A tryptophan sits in a loop of the YcxB-like protein domain-containing protein from Veillonellaceae, at a site it shares with aromatic strand residues and a helix rich in lysine and arginine. That site was the target for a helical, 73-residue minibinder. All structures and binding effects described here were predicted by computer, and none was measured at the bench.

Target sequence: MEKCRWEDRFPCGNVEAELRNGVAFCRYMRVIFLGGGIYFFWLVLHEPFWGAKAENMALVIFCLWRIYRQQDIMCVIAAEGLIVRRQFATLREFWEEQVRPEKRFIFLPYEHIFYISPHWREIQMGEPVEGGIVIVPVHLQFLHKADKRRIVERIRSSGENEFKNNI

Starting binder sequence: SSDSLVALGDELAQRVYNTRFDPEANQRAINALTETVAMAEAAHEAMAAAGDPDAEDLEINIERYEIYILKFQ

The predicted pose of the binder on its target:
Amino acid sequence: MEKCRWEDRFPCGNVEAELRNGVAFCRYMRVIFLGGGIYFFWLVLHEPFWGAKAENMALVIFCLWRIYRQQDIMCVIAAEGLIVRRQFATLREFWEEQVRPEKRFIFLPYEHIFYISPHWREIQMGEPVEGGIVIVPVHLQFLHKADKRRIVERIRSSGENEFKNNI
Amino acid sequence: SSDSLVALGDELAQRVYNTRFDPEANQRAINALTETVAMAEAAHEAMAAAGDPDAEDLEINIERYEIYILKFQ
Repeated sequence: MEKCRWEDRFPCGNVEAELRNGVAFCRYMRVIFLGGGIYFFWLVLHEPFWGAKAENMALVIFCLWRIYRQQDIMCVIAAEGLIVRRQFATLREFWEEQVRPEKRFIFLPYEHIFYISPHWREIQMGEPVEGGIVIVPVHLQFLHKADKRRIVERIRSSGENEFKNNI
Repeated sequence: SSDSLVALGDELAQRVYNTRFDPEANQRAINALTETVAMAEAAHEAMAAAGDPDAEDLEINIERYEIYILKFQ
């Protein structure tokens, strides 16, 4: 289902891979939210007032939601480019990511990708010789190193083929 | 020393961008980045032979610079 949605939503060609945050990072974050959820549930059990119980229960539900969402897709490698999850910067964007996560994805054609920042939080797009540069805030820093290598190798191989064809 | 090569590579990549409209300065920046990548490749081979766990990180950074060099050719 999601593969059909990627190809229907973006001019990306065939989807080659879907990349998620590294397993160790996801496990670490799940442990944190599990601990938080247990703590807030303990507060629910010991809080005498229904208003405070409801507030702590909402926090329990948020923790469970975050545990569920830890294996979300962060990047999709496709034939024509990358589909990446944009990094949020505002409270509106944070809530959009929680409620409508499908709107957080943007398509980056390989022909316009020319630099990935050393911390993997920005991708620079555009025509480096003739035009301006668009900086895209991305959330790739927690990918496994092997997946980061895969992204770079895929971008490089696309550029090498493009260079050969145009000369 | 691998951290020093990565710091130099990132600075040179920014210089390649900053000189993109001056062909002579741009070519000098590209050449300098290419030399830095060559040094980083040699360092990577030495680190990989020694089993240094940082070798993979250096390899990923080398590949990032190669994308940049390719796009500015």

Each round made substitutions in the reference, the best design up to that point, and was judged against it.

## Round 1: Asp10

D10G was predicted to diminish binding. Asp10, in the binder's first helix, had rested against the target's loop residue Pro118, and the glycine variant had no reliable pose. Glycine may have cost both that contact and some helix stability.

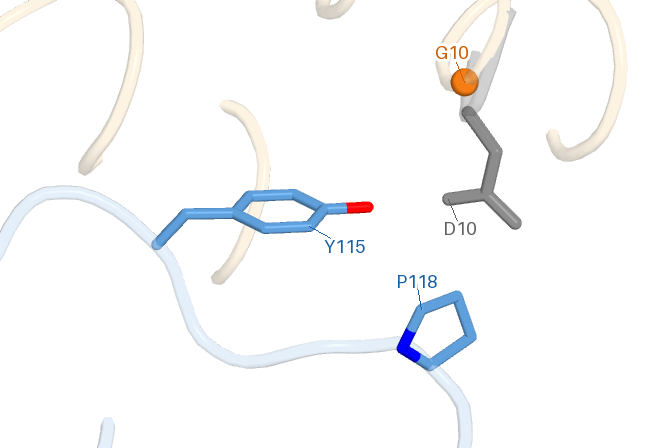
D10G near target Tyr115 and Pro118, with the old side chain in gray, the new residue in orange and target residues in blue. In every panel, a dashed line is a polar contact in that particular model; the text follows the consensus of the predictions, so the two can differ.

## Round 2: Glu59 and Arg64

E59P/R64V ranked lower. In the binder's third helix, Glu59 had formed a salt bridge with target Arg149, while Arg64 had hydrogen-bonded to the backbone of target Ile116 and touched Pro118. The variant could not be placed with confidence. A helix-breaking proline, the lost arginine, or both could have been responsible.

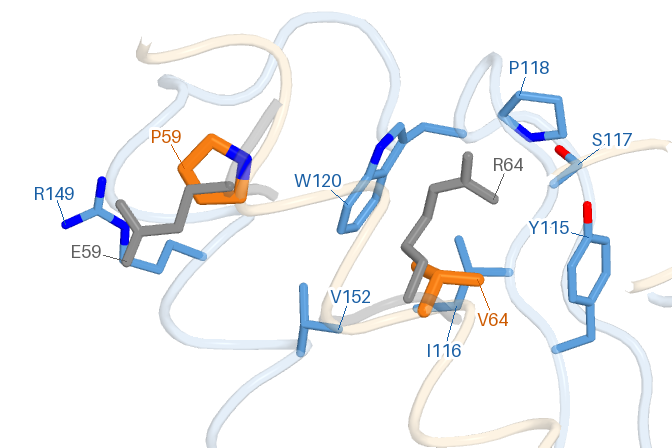
E59P/R64V laid onto the earlier design's pose, near target Ile116, Pro118 and Arg149.

## Round 3: Leu70

L70Q left predicted binding about the same and was not kept. Late in the third helix, Leu70 had lain against target Gly159 and Glu160. Glutamine stayed on Gly159 and hydrogen-bonded to the backbone of target Arg156, apparently an even trade of packing for polar contact.

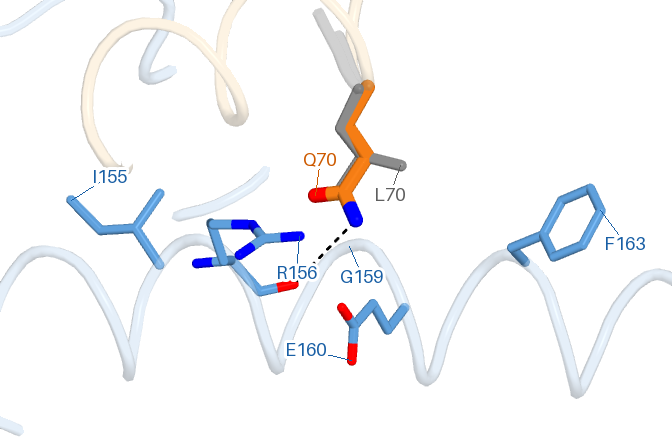
L70Q beside target Arg156, Gly159 and Glu160.

## Round 4: Ile67 and Gln73

The predicted effect of I67V/Q73I was negative. Binder Ile67 had nestled among target Phe114, Val152, Ile155 and Arg156, whereas the terminal Gln73 only grazed target Phe163. Shortening the well-packed isoleucine seemed the likelier cause, but neither substitution was tested alone and no dependable pose emerged.

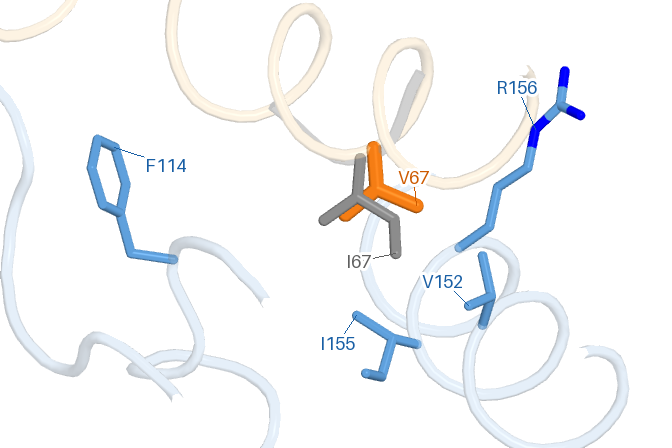
I67V among target Phe114, Val152, Ile155 and Arg156.

## Round 5: Tyr68

Y68V was predicted to boost binding greatly, and it became the reference. From the third helix, Tyr68 had pressed against the target's strand residues Phe114 and Tyr115, while valine touched only Tyr115. Losing a contact does not explain such a gain, though the tyrosine ring may have been too bulky for the helix to settle comfortably.

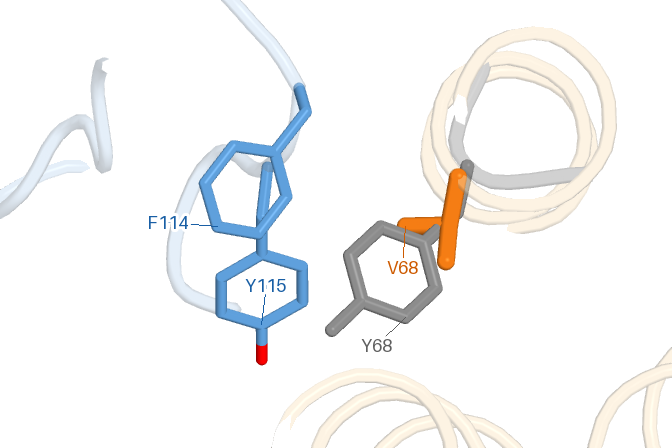
Y68V facing target Phe114 and Tyr115.

## Round 6: Arg64 and Lys71

R64V/K71V was expected to be a much weaker binder. Binder Arg64 had reached the backbone of target Ile116 and lain against Pro118 and Trp120, while binder Lys71 had hydrogen-bonded to the target backbone at Tyr110 and Glu111.

The valines still made nonpolar contacts, Val64 with target Tyr115 and Val152, and Val71 with target Phe114. Their side chains could not donate hydrogen bonds, however, which probably mattered, although the cost could not be divided between them.

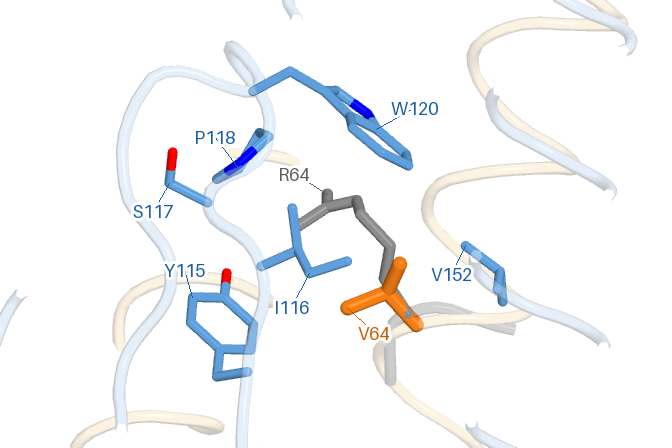
R64V near target Tyr115, Ile116, Pro118, Trp120 and Val152.

## Round 7: Ile60 and Phe72

I60D/F72Y ranked far lower, with no trustworthy pose. In the third helix, Ile60 had sat against the target's loop tryptophan, Trp120, along with Lys145 and Arg149. Binder Phe72 had met target Phe114 and Pro128. Both substitutions added polarity at nonpolar contacts, and this round could not separate their effects.

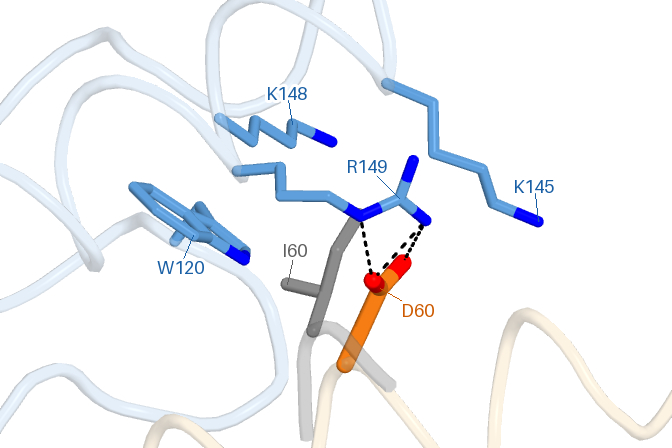
I60D beside target Trp120, Lys145, Lys148 and Arg149.

## Round 8: Ala13 and Glu56

A13L/E56V was predicted to destabilize the complex severely. In the first helix, Leu13 touched target Tyr115 as alanine had. In the third, Val56 lost the glutamate's salt bridge to target Arg149 and scarcely reached that residue or Lys145.

Binder Val68 also came off target Tyr115, and binder Arg64 off target Trp120. The missing charge, crowding by leucine, or both may have unsettled the fit.

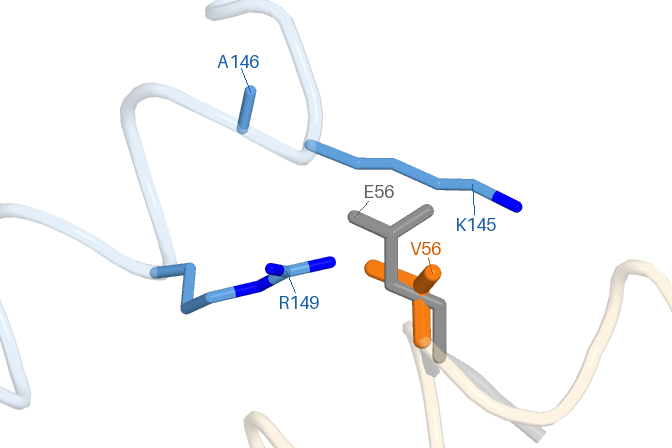
E56V near target Lys145, Ala146 and Arg149.

## Round 9: Aspartate at 60

I60D alone had a strongly negative predicted effect, so it did not need F72Y to do harm. No convincing pose was found. Aspartate might seem a natural partner for target Lys145 and Arg149, but their long hydrocarbon stems, together with Trp120, probably formed a greasy seat better suited to isoleucine.

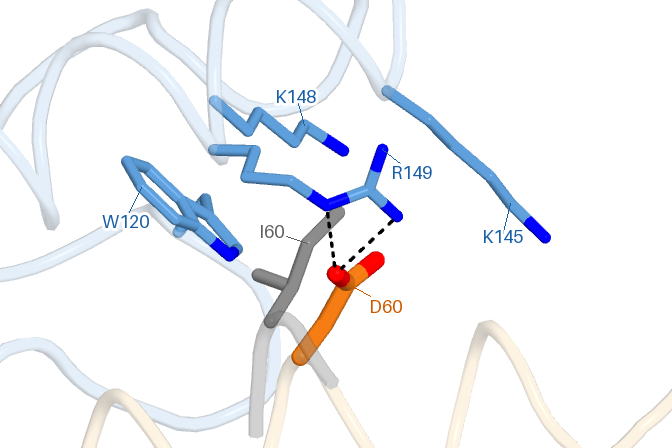
I60D with target Trp120, Lys145, Lys148 and Arg149.

## Round 10: Glutamine at 60

I60Q ranked far below the reference. Glutamine is neutral and longer than aspartate, yet this variant also lacked a well-defined pose. The trouble therefore seemed to go beyond charge, pointing to the loss of isoleucine's hydrophobic fit against target Trp120, Lys145 and Arg149.

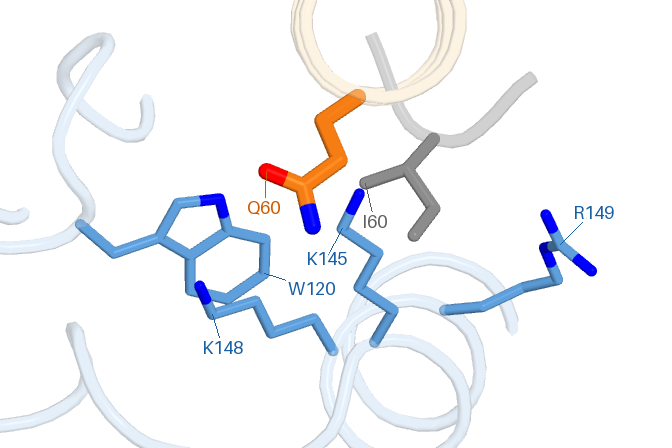
I60Q among target Trp120, Lys145, Lys148 and Arg149.

## Round 11: Lys71

K71T was expected to be a weaker binder. Threonine kept lysine's contact with target Phe114 and added Pro128, but gave up the hydrogen bonds to the target backbone at Tyr110 and Glu111. Lysine's length likely mattered, since it delivered a charged amine to carbonyls that a short side chain could not reach.

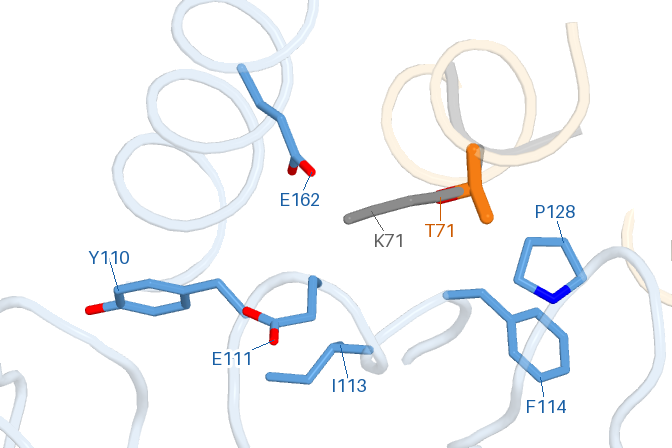
K71T near target Tyr110, Glu111, Phe114 and Pro128.

## Round 12: Gln14 and Arg64

Q14N/R64H was predicted to diminish binding sharply, and its placement was uncertain. Gln14, in the first helix, had only brushed target Tyr115 and Gln124, whereas binder Arg64 had bonded to the backbone of target Ile116. Histidine's shorter reach was a plausible cause, but Arg64 had again been changed alongside another residue.

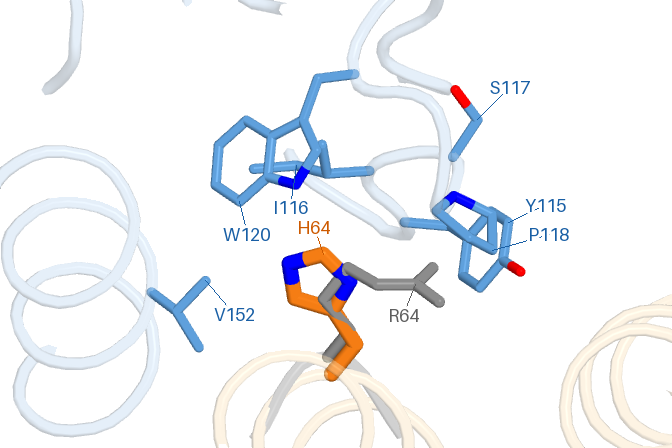
R64H beside target Ile116, Pro118 and Trp120.

## Round 13: Asp10 and Ile60

D10V/I60W ranked much lower and yielded no credible pose. It altered both the aspartate on target Pro118 and the isoleucine beside target Trp120. Tryptophan may have been too large for the isoleucine's seat, though D10V could also have contributed.

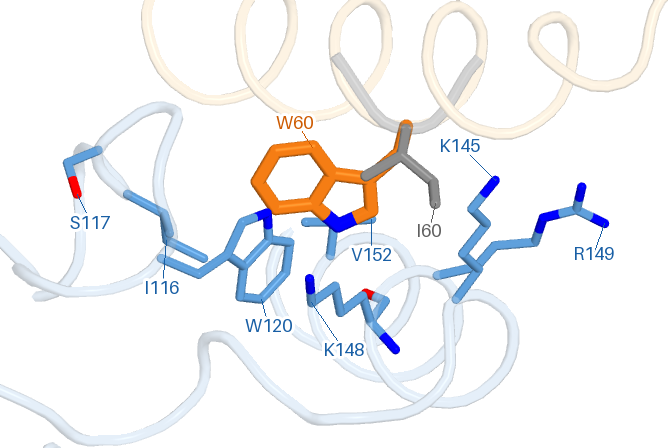
I60W laid onto the earlier design's pose, near target Trp120, Lys145, Arg149 and Val152.

## Round 14: Glu59 and Leu70

E59F/L70Q was predicted to stabilize the complex, and both substitutions joined Y68V in the reference. Binder Glu59 had paired with target Arg149 but also sat near the like-charged Glu153. Phenylalanine lay against Arg149 instead, and Gln70 again bonded to the backbone of target Arg156. Binder Glu63 was no longer close to target Glu153, while binder Glu66 lost its salt bridge to Arg156.

Because L70Q had been neutral earlier, the gain may have come from easing repulsion and setting an aromatic ring on arginine. E59F was not tested alone, however.

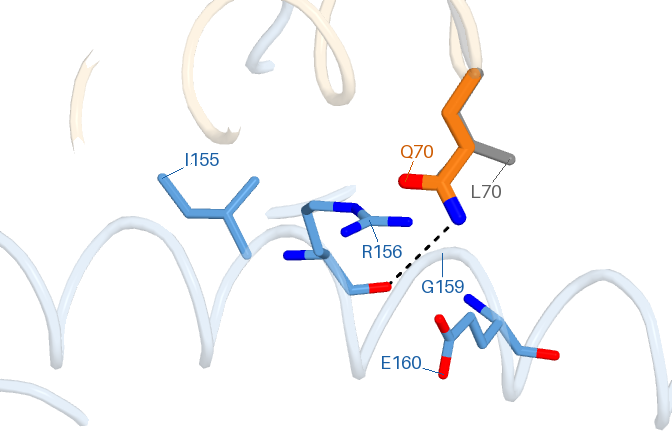
L70Q with target Ile155, Arg156, Gly159 and Glu160.

## Round 15: Tyr17

Y17L ranked higher and was carried forward. In the first helix, leucine kept the tyrosine's contacts with target Phe114 and Ile133 and added Gln124. Nearby, binder Asp10 gained a hydrogen bond to target Tyr115, and binder Gln14 one to target Gln124, although binder Ile67 left Phe114. The smaller side chain may have let the first helix fit more closely against the target's strands.

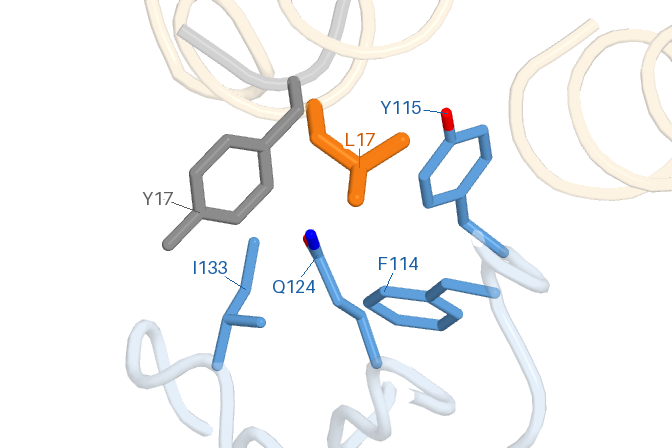
Y17L among target Phe114, Tyr115, Gln124 and Ile133.

## Round 16: Val68

V68A made no appreciable difference to predicted binding, so valine stayed. Alanine gave up the contact with target Tyr115 and only skimmed Phe114, while binder Leu17 picked up Tyr115. This suggested that the earlier gain at position 68 owed more to removing tyrosine than to valine's own packing.

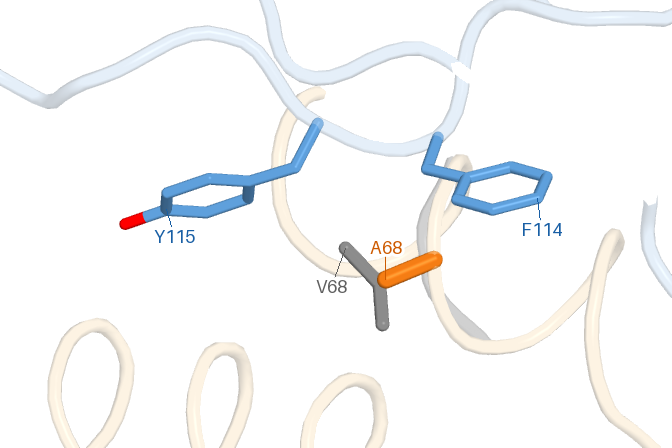
V68A facing target Phe114 and Tyr115.

## What the predictions favor

The best design came from round 15. It carried Y17L/E59F/Y68V/L70Q, had a confidently modelled interface, and was expected to be a far stronger binder than the start.

Final binder sequence: SSDSLVALGDELAQRVLNTRFDPEANQRAINALTETVAMAEAAHEAMAAAGDPDAEDLFINIERYEIVIQKFQ

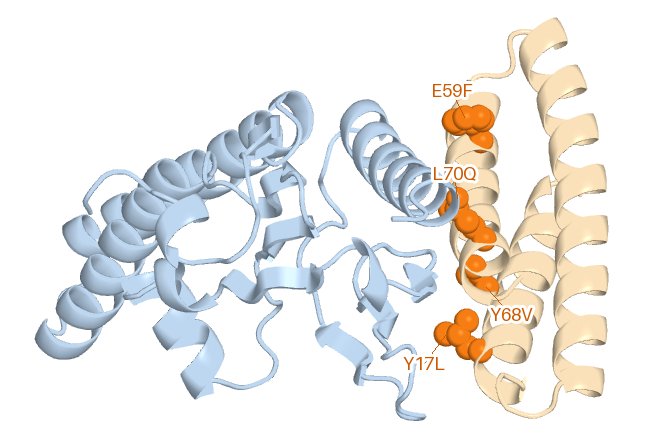
The whole final complex, with the target in pale blue, the binder in pale orange and side chains that differ from the start as orange spheres.

The predictions favor a binder whose third helix carries most of the interface, with a medium-sized hydrophobic residue, Ile60, against target Trp120, Lys145 and Arg149. They also favor long, positive side chains that reach the target's backbone, namely Lys71 and probably Arg64. Evidence from paired substitutions supports keeping the binder's Ile67 and acidic Glu56, and placing an aromatic ring at 59 in place of an acid near target Glu153.

Facing target Phe114 and Tyr115, modest size is preferred: valine or alanine at binder position 68, and leucine at 17. Position 10 does better with aspartate than glycine, while 70 accepts leucine or glutamine. The main things to avoid are polar residues at 60, short replacements at 71 and likely 64, and tyrosine at 68 or 17, with weaker evidence against tryptophan at 60 and proline within the third helix.